Target, an HTH hxlR-type domain-containing protein from Bacillaceae: MDQKKICPRFEKALKILNHRWNTLLIFQLLDGPQRYSVIKNQLNISSRVLTERLKELETEEIVLRTVIPSTPVVIEYELTEKGYALAPVLKAIEQWSSEWVAITEK

Starting design, an 80-residue minibinder: SLVEELIRRLERFVRRLVKRQGSENAETLAEAVFGARANKVARLYREAGEDELAERLKKYIMRAAKRLIREIEREARRAQ

Folding the sequences together gives this model.
């Protein structure tokens, strides 16, 4: 039985996008720069998980943490150029899900 | 003006993305990039009590996005 070969770059991209919260964070940030508390409340995600996921996305250069020197200091998270390059991918997922995914909630 | 400078910066940003991603993605990329900044501008003006101006600026920025999309798509057709 022949095994299908998967490109290592594609596999790495899938590992980033398959994390429980990574794709949802990127999708949330398509709306523009947001403070930590806004992201946390919108996604109903724990602080520990949010902090971990934001650090990973910063390391991958998908998210940028910006310190705005106002009074008080404001910290915002936003997508980088690499992050915005994912917008067509997320739109395709959203479109596919609206046509094909059924919601059976209990 | 500051808004026109913002729009020119956003246009350059979208064009860099399109160069790498392809012109077929122009609408999605422009709507995402311009939309994100339009939302921030509108939020800042609403927080200052300028709700009507916030909506006008948001629309102005998004009209620039639509113009850019048409320009990129036209350029792509001319290049085949």
């Amino acid at each position: 039985m022949d095994q299908k070969k998967i490109c290592p770059r594609f596999e790495k991209a899938l590992k980033i996008l398959n994390h429980r919260w990574n794709t949802l964070l990127i999708f949330q940030l398509l709306d523009g720069p947001q403070r930590y508390s806004v992201i946390k409340n919108q996604l109903n995600i724990s602080s520990r998980v949010l902090t971990e996921r934001l650090k990973e996305l910063e390391t991958e250069e998908i998210v940028l943490r910006t310190v705005i020197p106002s009074t008080p200091v404001v910290i915002e998270y936003e997508l980088t150029e690499k992050g915005y390059a994912l917008a067509p991918v997320l739109k395709a997922i959203e479109q596919w899900s609206s046509e094909w995914v059924a919601i059976t909630e209990k | 003006s500051l808004v026109e400078e913002l729009i020119r910066r956003l246009e350059r940003f979208v064009r860099r993305l399109v160069k790498r991603q392809g012109s077929e993605n122009a609408e999605t990329l422009a709507e995402a990039v311009f939309g994100a900044r339009a939302n921030k501008v509108a939020r800042l003006y609403r927080e200052a009590g300028e709700d009507e101006l916030a909506e006008r600026l948001k629309k102005y920025i998004m009209r620039a996005a639509k113009r850019l999309i048409r320009e990129i798509e036209r350029e792509a057709r001319r290049a085949q």

The target site comprised helical residues Leu30, Asp31, Glu81, Tyr84, Ala85, Ala87, Pro88 and Lys91, strand residues Ile68, Glu76 and Glu78, and a loop from Gly32 to Gln34. The binder met it with helices 1 and 2. All structures and binding changes here came from a predictive model, not from measurement. Each mutant was made from, and compared with, the best design so far, called the incumbent.

## Mutant 1: L17M, Q21E, R43K

Binder Leu17 packed against target Glu81 and Ala85, Gln21 hydrogen-bonded to the Ala85 backbone, and Arg43 formed a salt bridge with target Glu76. The mutant ranked far lower and could not be placed reliably on the target. Glutamate lacks glutamine's hydrogen-bond donor, a possible cause, though the three replacements were not separated.

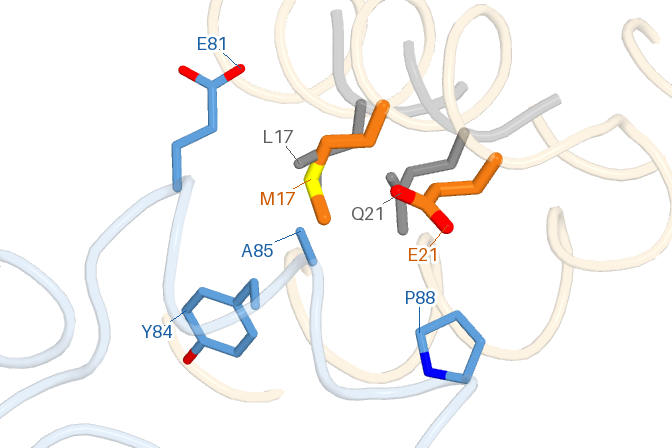
L17M and Q21E near target Glu81, Tyr84, Ala85 and Pro88, with old side chains gray, new ones orange and target residues blue. Only one of the repeated predictions is pictured each time, with dashes for its possible hydrogen bonds; a bond that most other predictions lack is treated as absent in the text.

## Mutant 2: F13L, R37P, K40H

Binder Phe13 lay against target Glu81 and Tyr84, Arg37 paired with target Glu78, and Lys40 touched target Pro33 while pairing with Glu76. Together the replacements were predicted to diminish binding, and the docking became uncertain. Proline was a plausible culprit, since it removes a salt bridge and could distort helix 2.

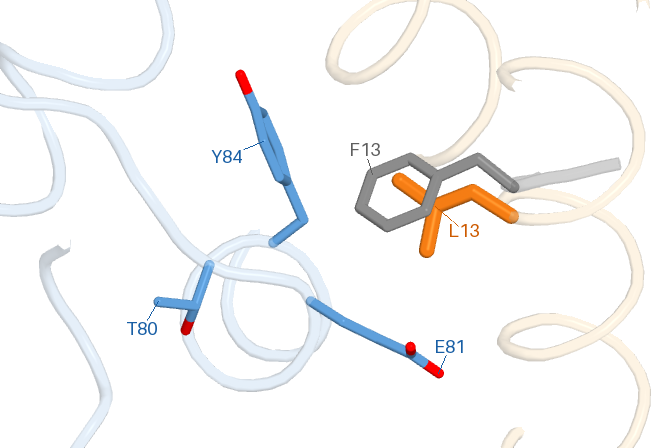
F13L beside target Thr80, Glu81 and Tyr84.

## Mutant 3: N39H

Asn39, in binder helix 2, hydrogen-bonded to the backbone of target Asp31. Histidine was expected to reduce affinity sharply. No dependable complex emerged, perhaps because the bulkier ring fitted poorly against that backbone.

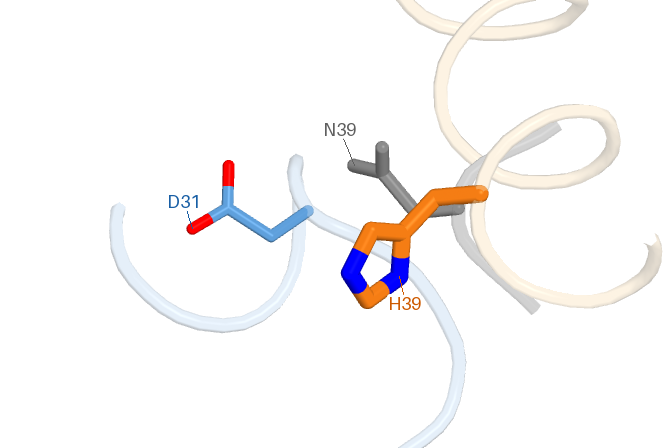
N39H beside target Asp31.

## Mutant 4: N25D, A32V, A36N

Binder Asn25 touched target Pro88, while Ala32 and Ala36 both rested on target Tyr84. This combination ranked far below the incumbent, with no trustworthy binding mode. Enlarging both alanines may have crowded the tyrosine, although the new charge at position 25 could also have contributed.

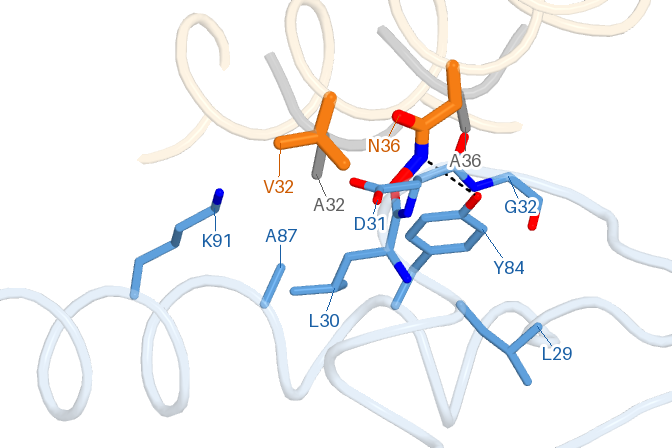
A36N and A32V amid target Leu30, Asp31, Gly32, Tyr84 and Ala87.

## Mutant 5: L44I

Leu44, in binder helix 2, had no persistent contact with the target. The mutant ranked about level with the incumbent and was not kept. Isoleucine likewise stayed clear of the target, so this conservative replacement probably had little to alter.

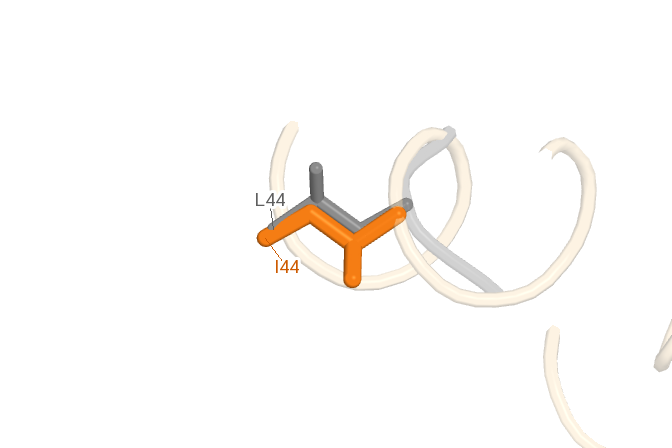
L44I, with no target residue near enough to draw.

## Mutant 6: L17V

Leu17, in binder helix 1, packed against target Glu81 and Ala85. With valine, predicted binding diminished greatly and the binder's placement became unreliable. Valine is shorter and less suited to helices, and either property could have loosened this contact.

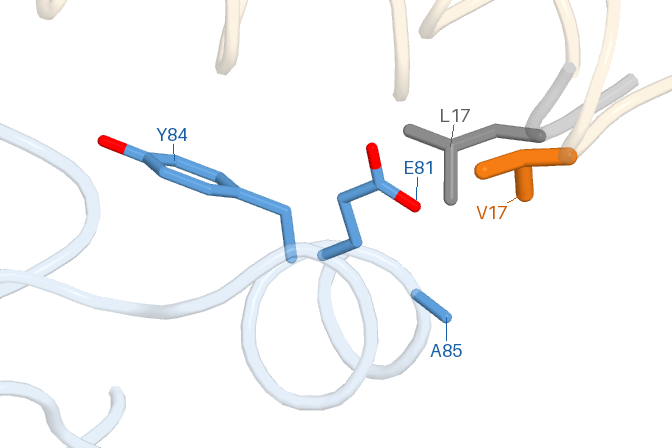
L17V near target Glu81, Tyr84 and Ala85.

## Mutant 7: A36Q

The methyl group of binder Ala36 sat against target Tyr84. Glutamine ranked far lower, leaving no well-defined complex. Helix 2 probably ran too close to the target here to admit a long polar side chain, in keeping with the result for the mutant carrying A36N.

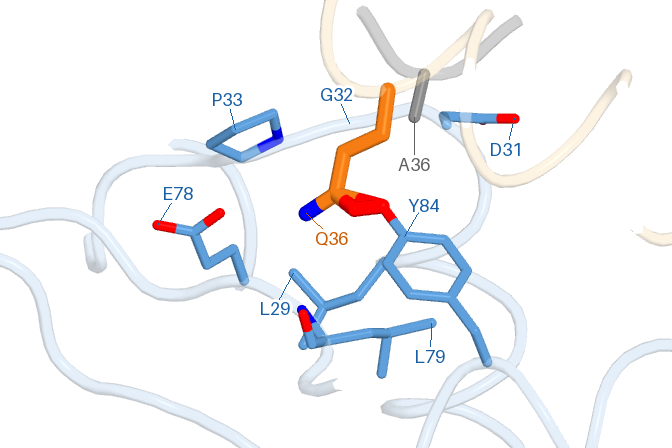
A36Q amid target Asp31, Gly32, Pro33, Glu78 and Tyr84.

## Mutant 8: F13E

The ring of Phe13, in binder helix 1, packed on target Glu81 and Tyr84. Glutamate was expected to enhance affinity, and this mutant became the incumbent. Glu13 only grazed those residues, so new contacts did not explain the gain. Removing the bulky ring may have let the helices settle better.

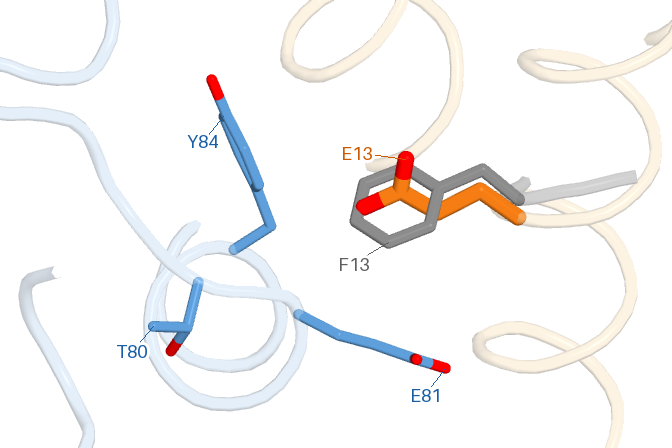
F13E beside target Thr80, Glu81 and Tyr84.

## Mutant 9: K66E

Lys66 lay in binder helix 3 and made no lasting target contact. Reversing its charge left predicted binding essentially unchanged, and the incumbent stayed. Glu66 also remained off the interface, presumably too distant for its charge to matter.

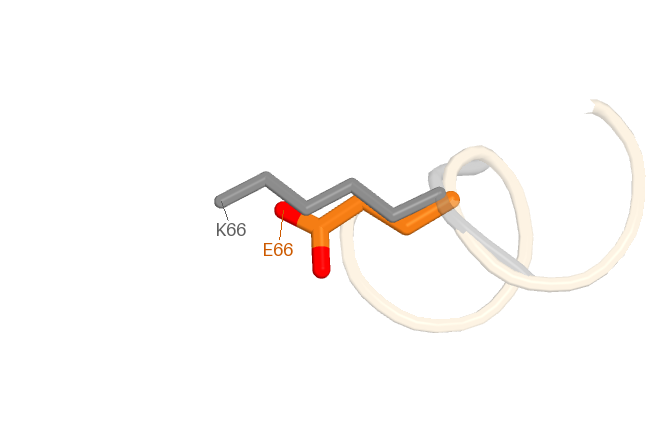
K66E, with no target residue within drawing range.

## Mutant 10: L17V

The replacement of binder Leu17, which packed on target Glu81 and Ala85, was repeated with Glu13 present. It again ranked far lower. Val17 still touched both residues, but binder Gln21, Thr28 and Leu29 lost their packing on target Ala85, Ala87 and Pro88, respectively. Leucine's reach apparently helped seat both helices.

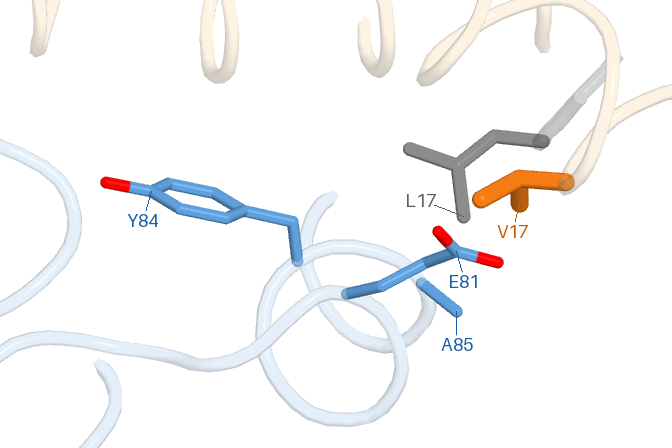
L17V with target Glu81, Tyr84 and Ala85.

## Mutant 11: K40Y

Lys40, in binder helix 2, touched target Pro33 and formed a salt bridge with Glu76. Tyrosine was predicted to boost binding and was carried forward alongside Glu13. Tyr40 kept the Pro33 contact without the salt bridge, while binder Glu13 came close to the like-charged target Glu81. Aromatic rings pack well on proline, which may have outweighed both electrostatic costs.

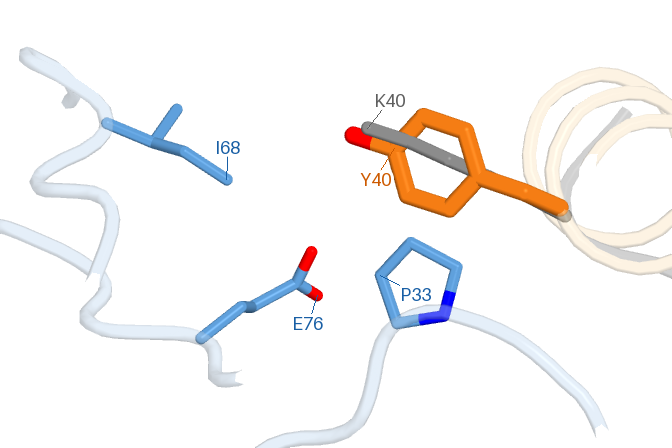
K40Y near target Pro33, Ile68 and Glu76.

## Mutant 12: Q21V, V33L, R43N

Binder Gln21 hydrogen-bonded to the backbone of target Ala85, and Val33 packed on target Tyr84. Binder Arg43 bonded to the target Pro33 backbone and paired with Glu76. A large reduction in affinity was expected for this mutant.

Leu33 still reached Tyr84, but Val21 and Asn43 had no stable target contacts. Binder Ala32 gained packing on Tyr84 as Ala36 lost it, and Glu13 left target Glu81. Losing polar anchors at both ends of the interface was the likeliest cause, though neither loss was tested alone.

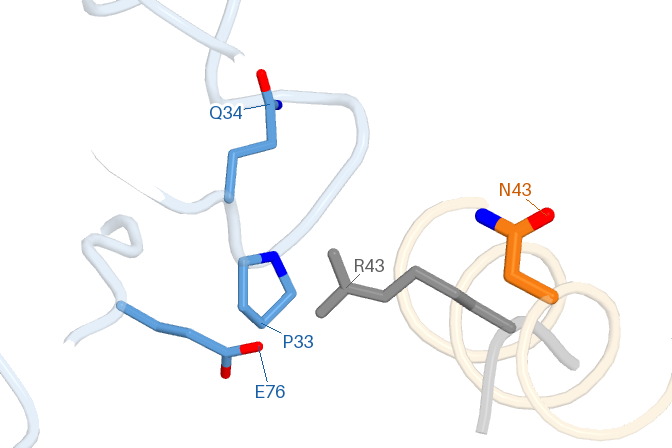
R43N near target Pro33, Gln34 and Glu76.

## Mutant 13: R16Q, N25Q, A32Q

Binder Arg16 formed a salt bridge with target Glu81, Asn25 touched target Pro88, and Ala32 brushed target Leu30, Tyr84 and Ala87. The triple glutamine mutant ranked far lower, and its docking was unresolved. The missing positive charge, crowding at position 32, or both might have been responsible.

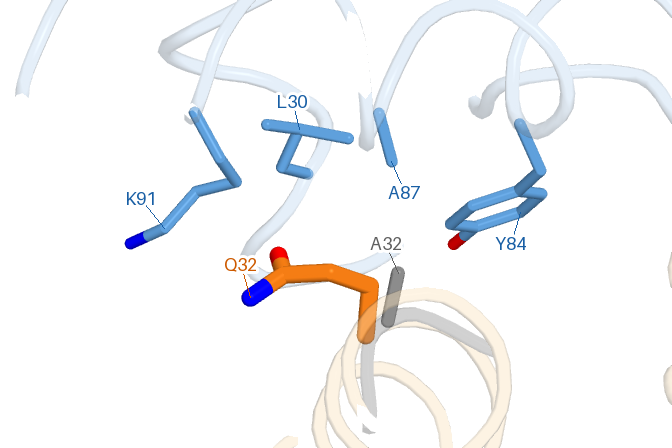
A32Q among target Leu30, Tyr84, Ala87 and Lys91.

## Mutant 14: E13M, T28D, A36G

Binder Glu13 sat against the like-charged target Glu81, Thr28 packed on target Ala87, Pro88 and Lys91, and Ala36 touched target Tyr84. The mutant ranked higher and took over as incumbent.

Met13 packed on Glu81 without charge repulsion. Asp28 kept Pro88 and Lys91, where its charge may have suited the lysine, although no salt bridge was seen. Gly36 only skimmed Tyr84 and target Leu30 through Pro33, possibly allowing a closer approach. Elsewhere, binder Ala32 gained packing on Tyr84 and Tyr40 on target Glu76, while Asn39 lost its hydrogen bond to target Asp31. No single replacement could be credited.

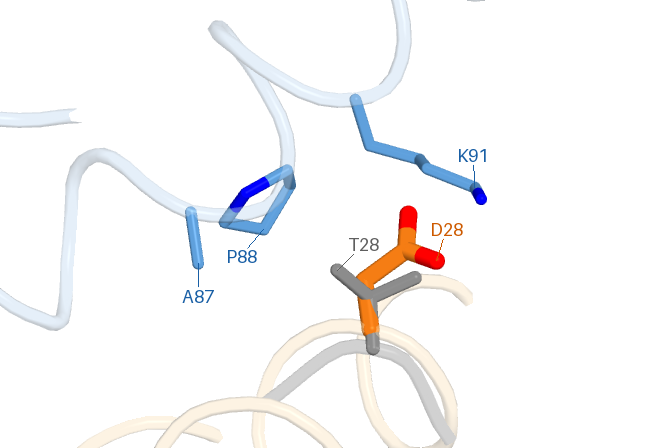
T28D beside target Ala87, Pro88 and Lys91.

## Mutant 15: R16Y, D28Y, L29R

Binder Arg16 paired with target Glu81, Asp28 touched target Pro88 and Lys91, and Leu29 packed on Pro88. These replacements were predicted to diminish binding severely, and no credible complex formed. The lost salt bridge, or added bulk and positive charge near Pro88 and Lys91, could each have contributed.

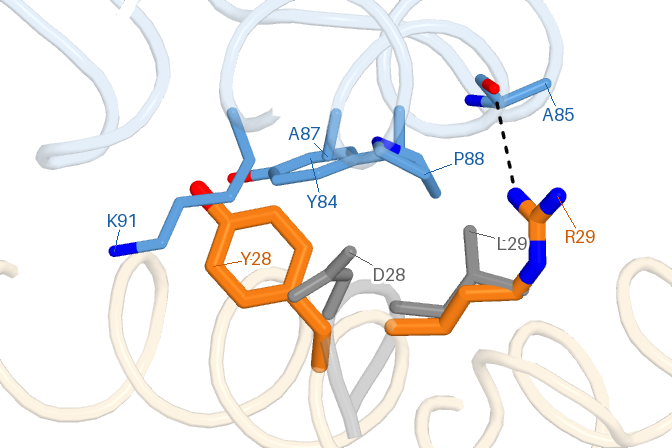
D28Y and L29R near target Tyr84, Ala85, Ala87, Pro88 and Lys91.

## Mutant 16: V33N

Val33, in binder helix 2, packed against target Tyr84. Asparagine was expected to reduce affinity greatly, and the model could not settle on an arrangement. A polar amide was probably a poor substitute for a hydrophobic group against the aromatic ring.

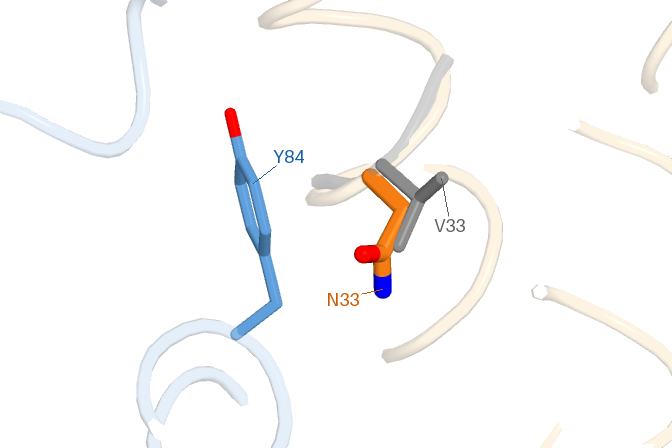
V33N beside target Tyr84.

## Final design and target preferences

The best design was mutant 14, carrying F13M, T28D, A36G and K40Y relative to the start: SLVEELIRRLERMVRRLVKRQGSENAEDLAEAVFGGRANYVARLYREAGEDELAERLKKYIMRAAKRLIREIEREARRAQ

It ranked far higher than the starting design, and its interface was predicted with confidence.

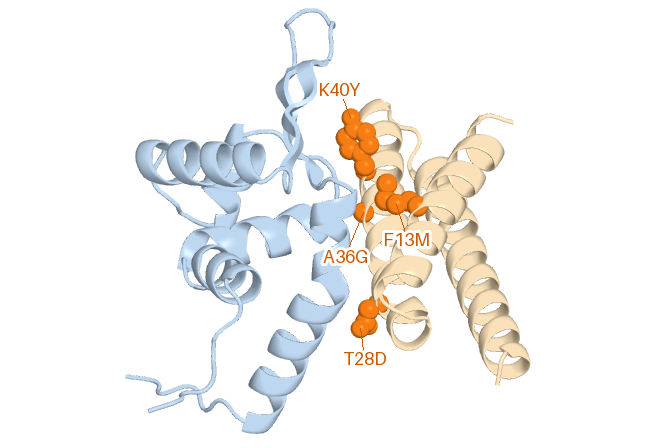
The final complex, with the target pale blue, the binder pale orange and side chains that differ from the start as orange spheres.

The predictions favored a close, largely nonpolar fit along the target helix bearing Tyr84, Ala85 and Pro88. On the binder, this meant leucine at 17, a hydrophobic residue such as valine at 33, and small residues at 32 and 36, with Asn25, Asp28 and Leu29 around target Pro88. Binder position 13 did better with flexible glutamate or methionine than with the starting phenylalanine, and position 40 preferred tyrosine to lysine against target Pro33. In the final model, Tyr40 also hydrogen-bonded to target Glu76.

Polar anchors ringed this core. Binder Arg16 and Arg37 paired with target Glu81 and Glu78, Gln21 bonded to the target Ala85 backbone, and Arg43 to the backbones of target Asp31 and Pro33. Every mutant replacing one of these ranked lower, though always with other replacements present.

The clearest things to avoid in the binder, each predicted to be costly on its own, were valine at 17, asparagine at 33, glutamine at 36 and histidine at 39. The replacements tried off the interface, at 44 and 66, made little predicted difference.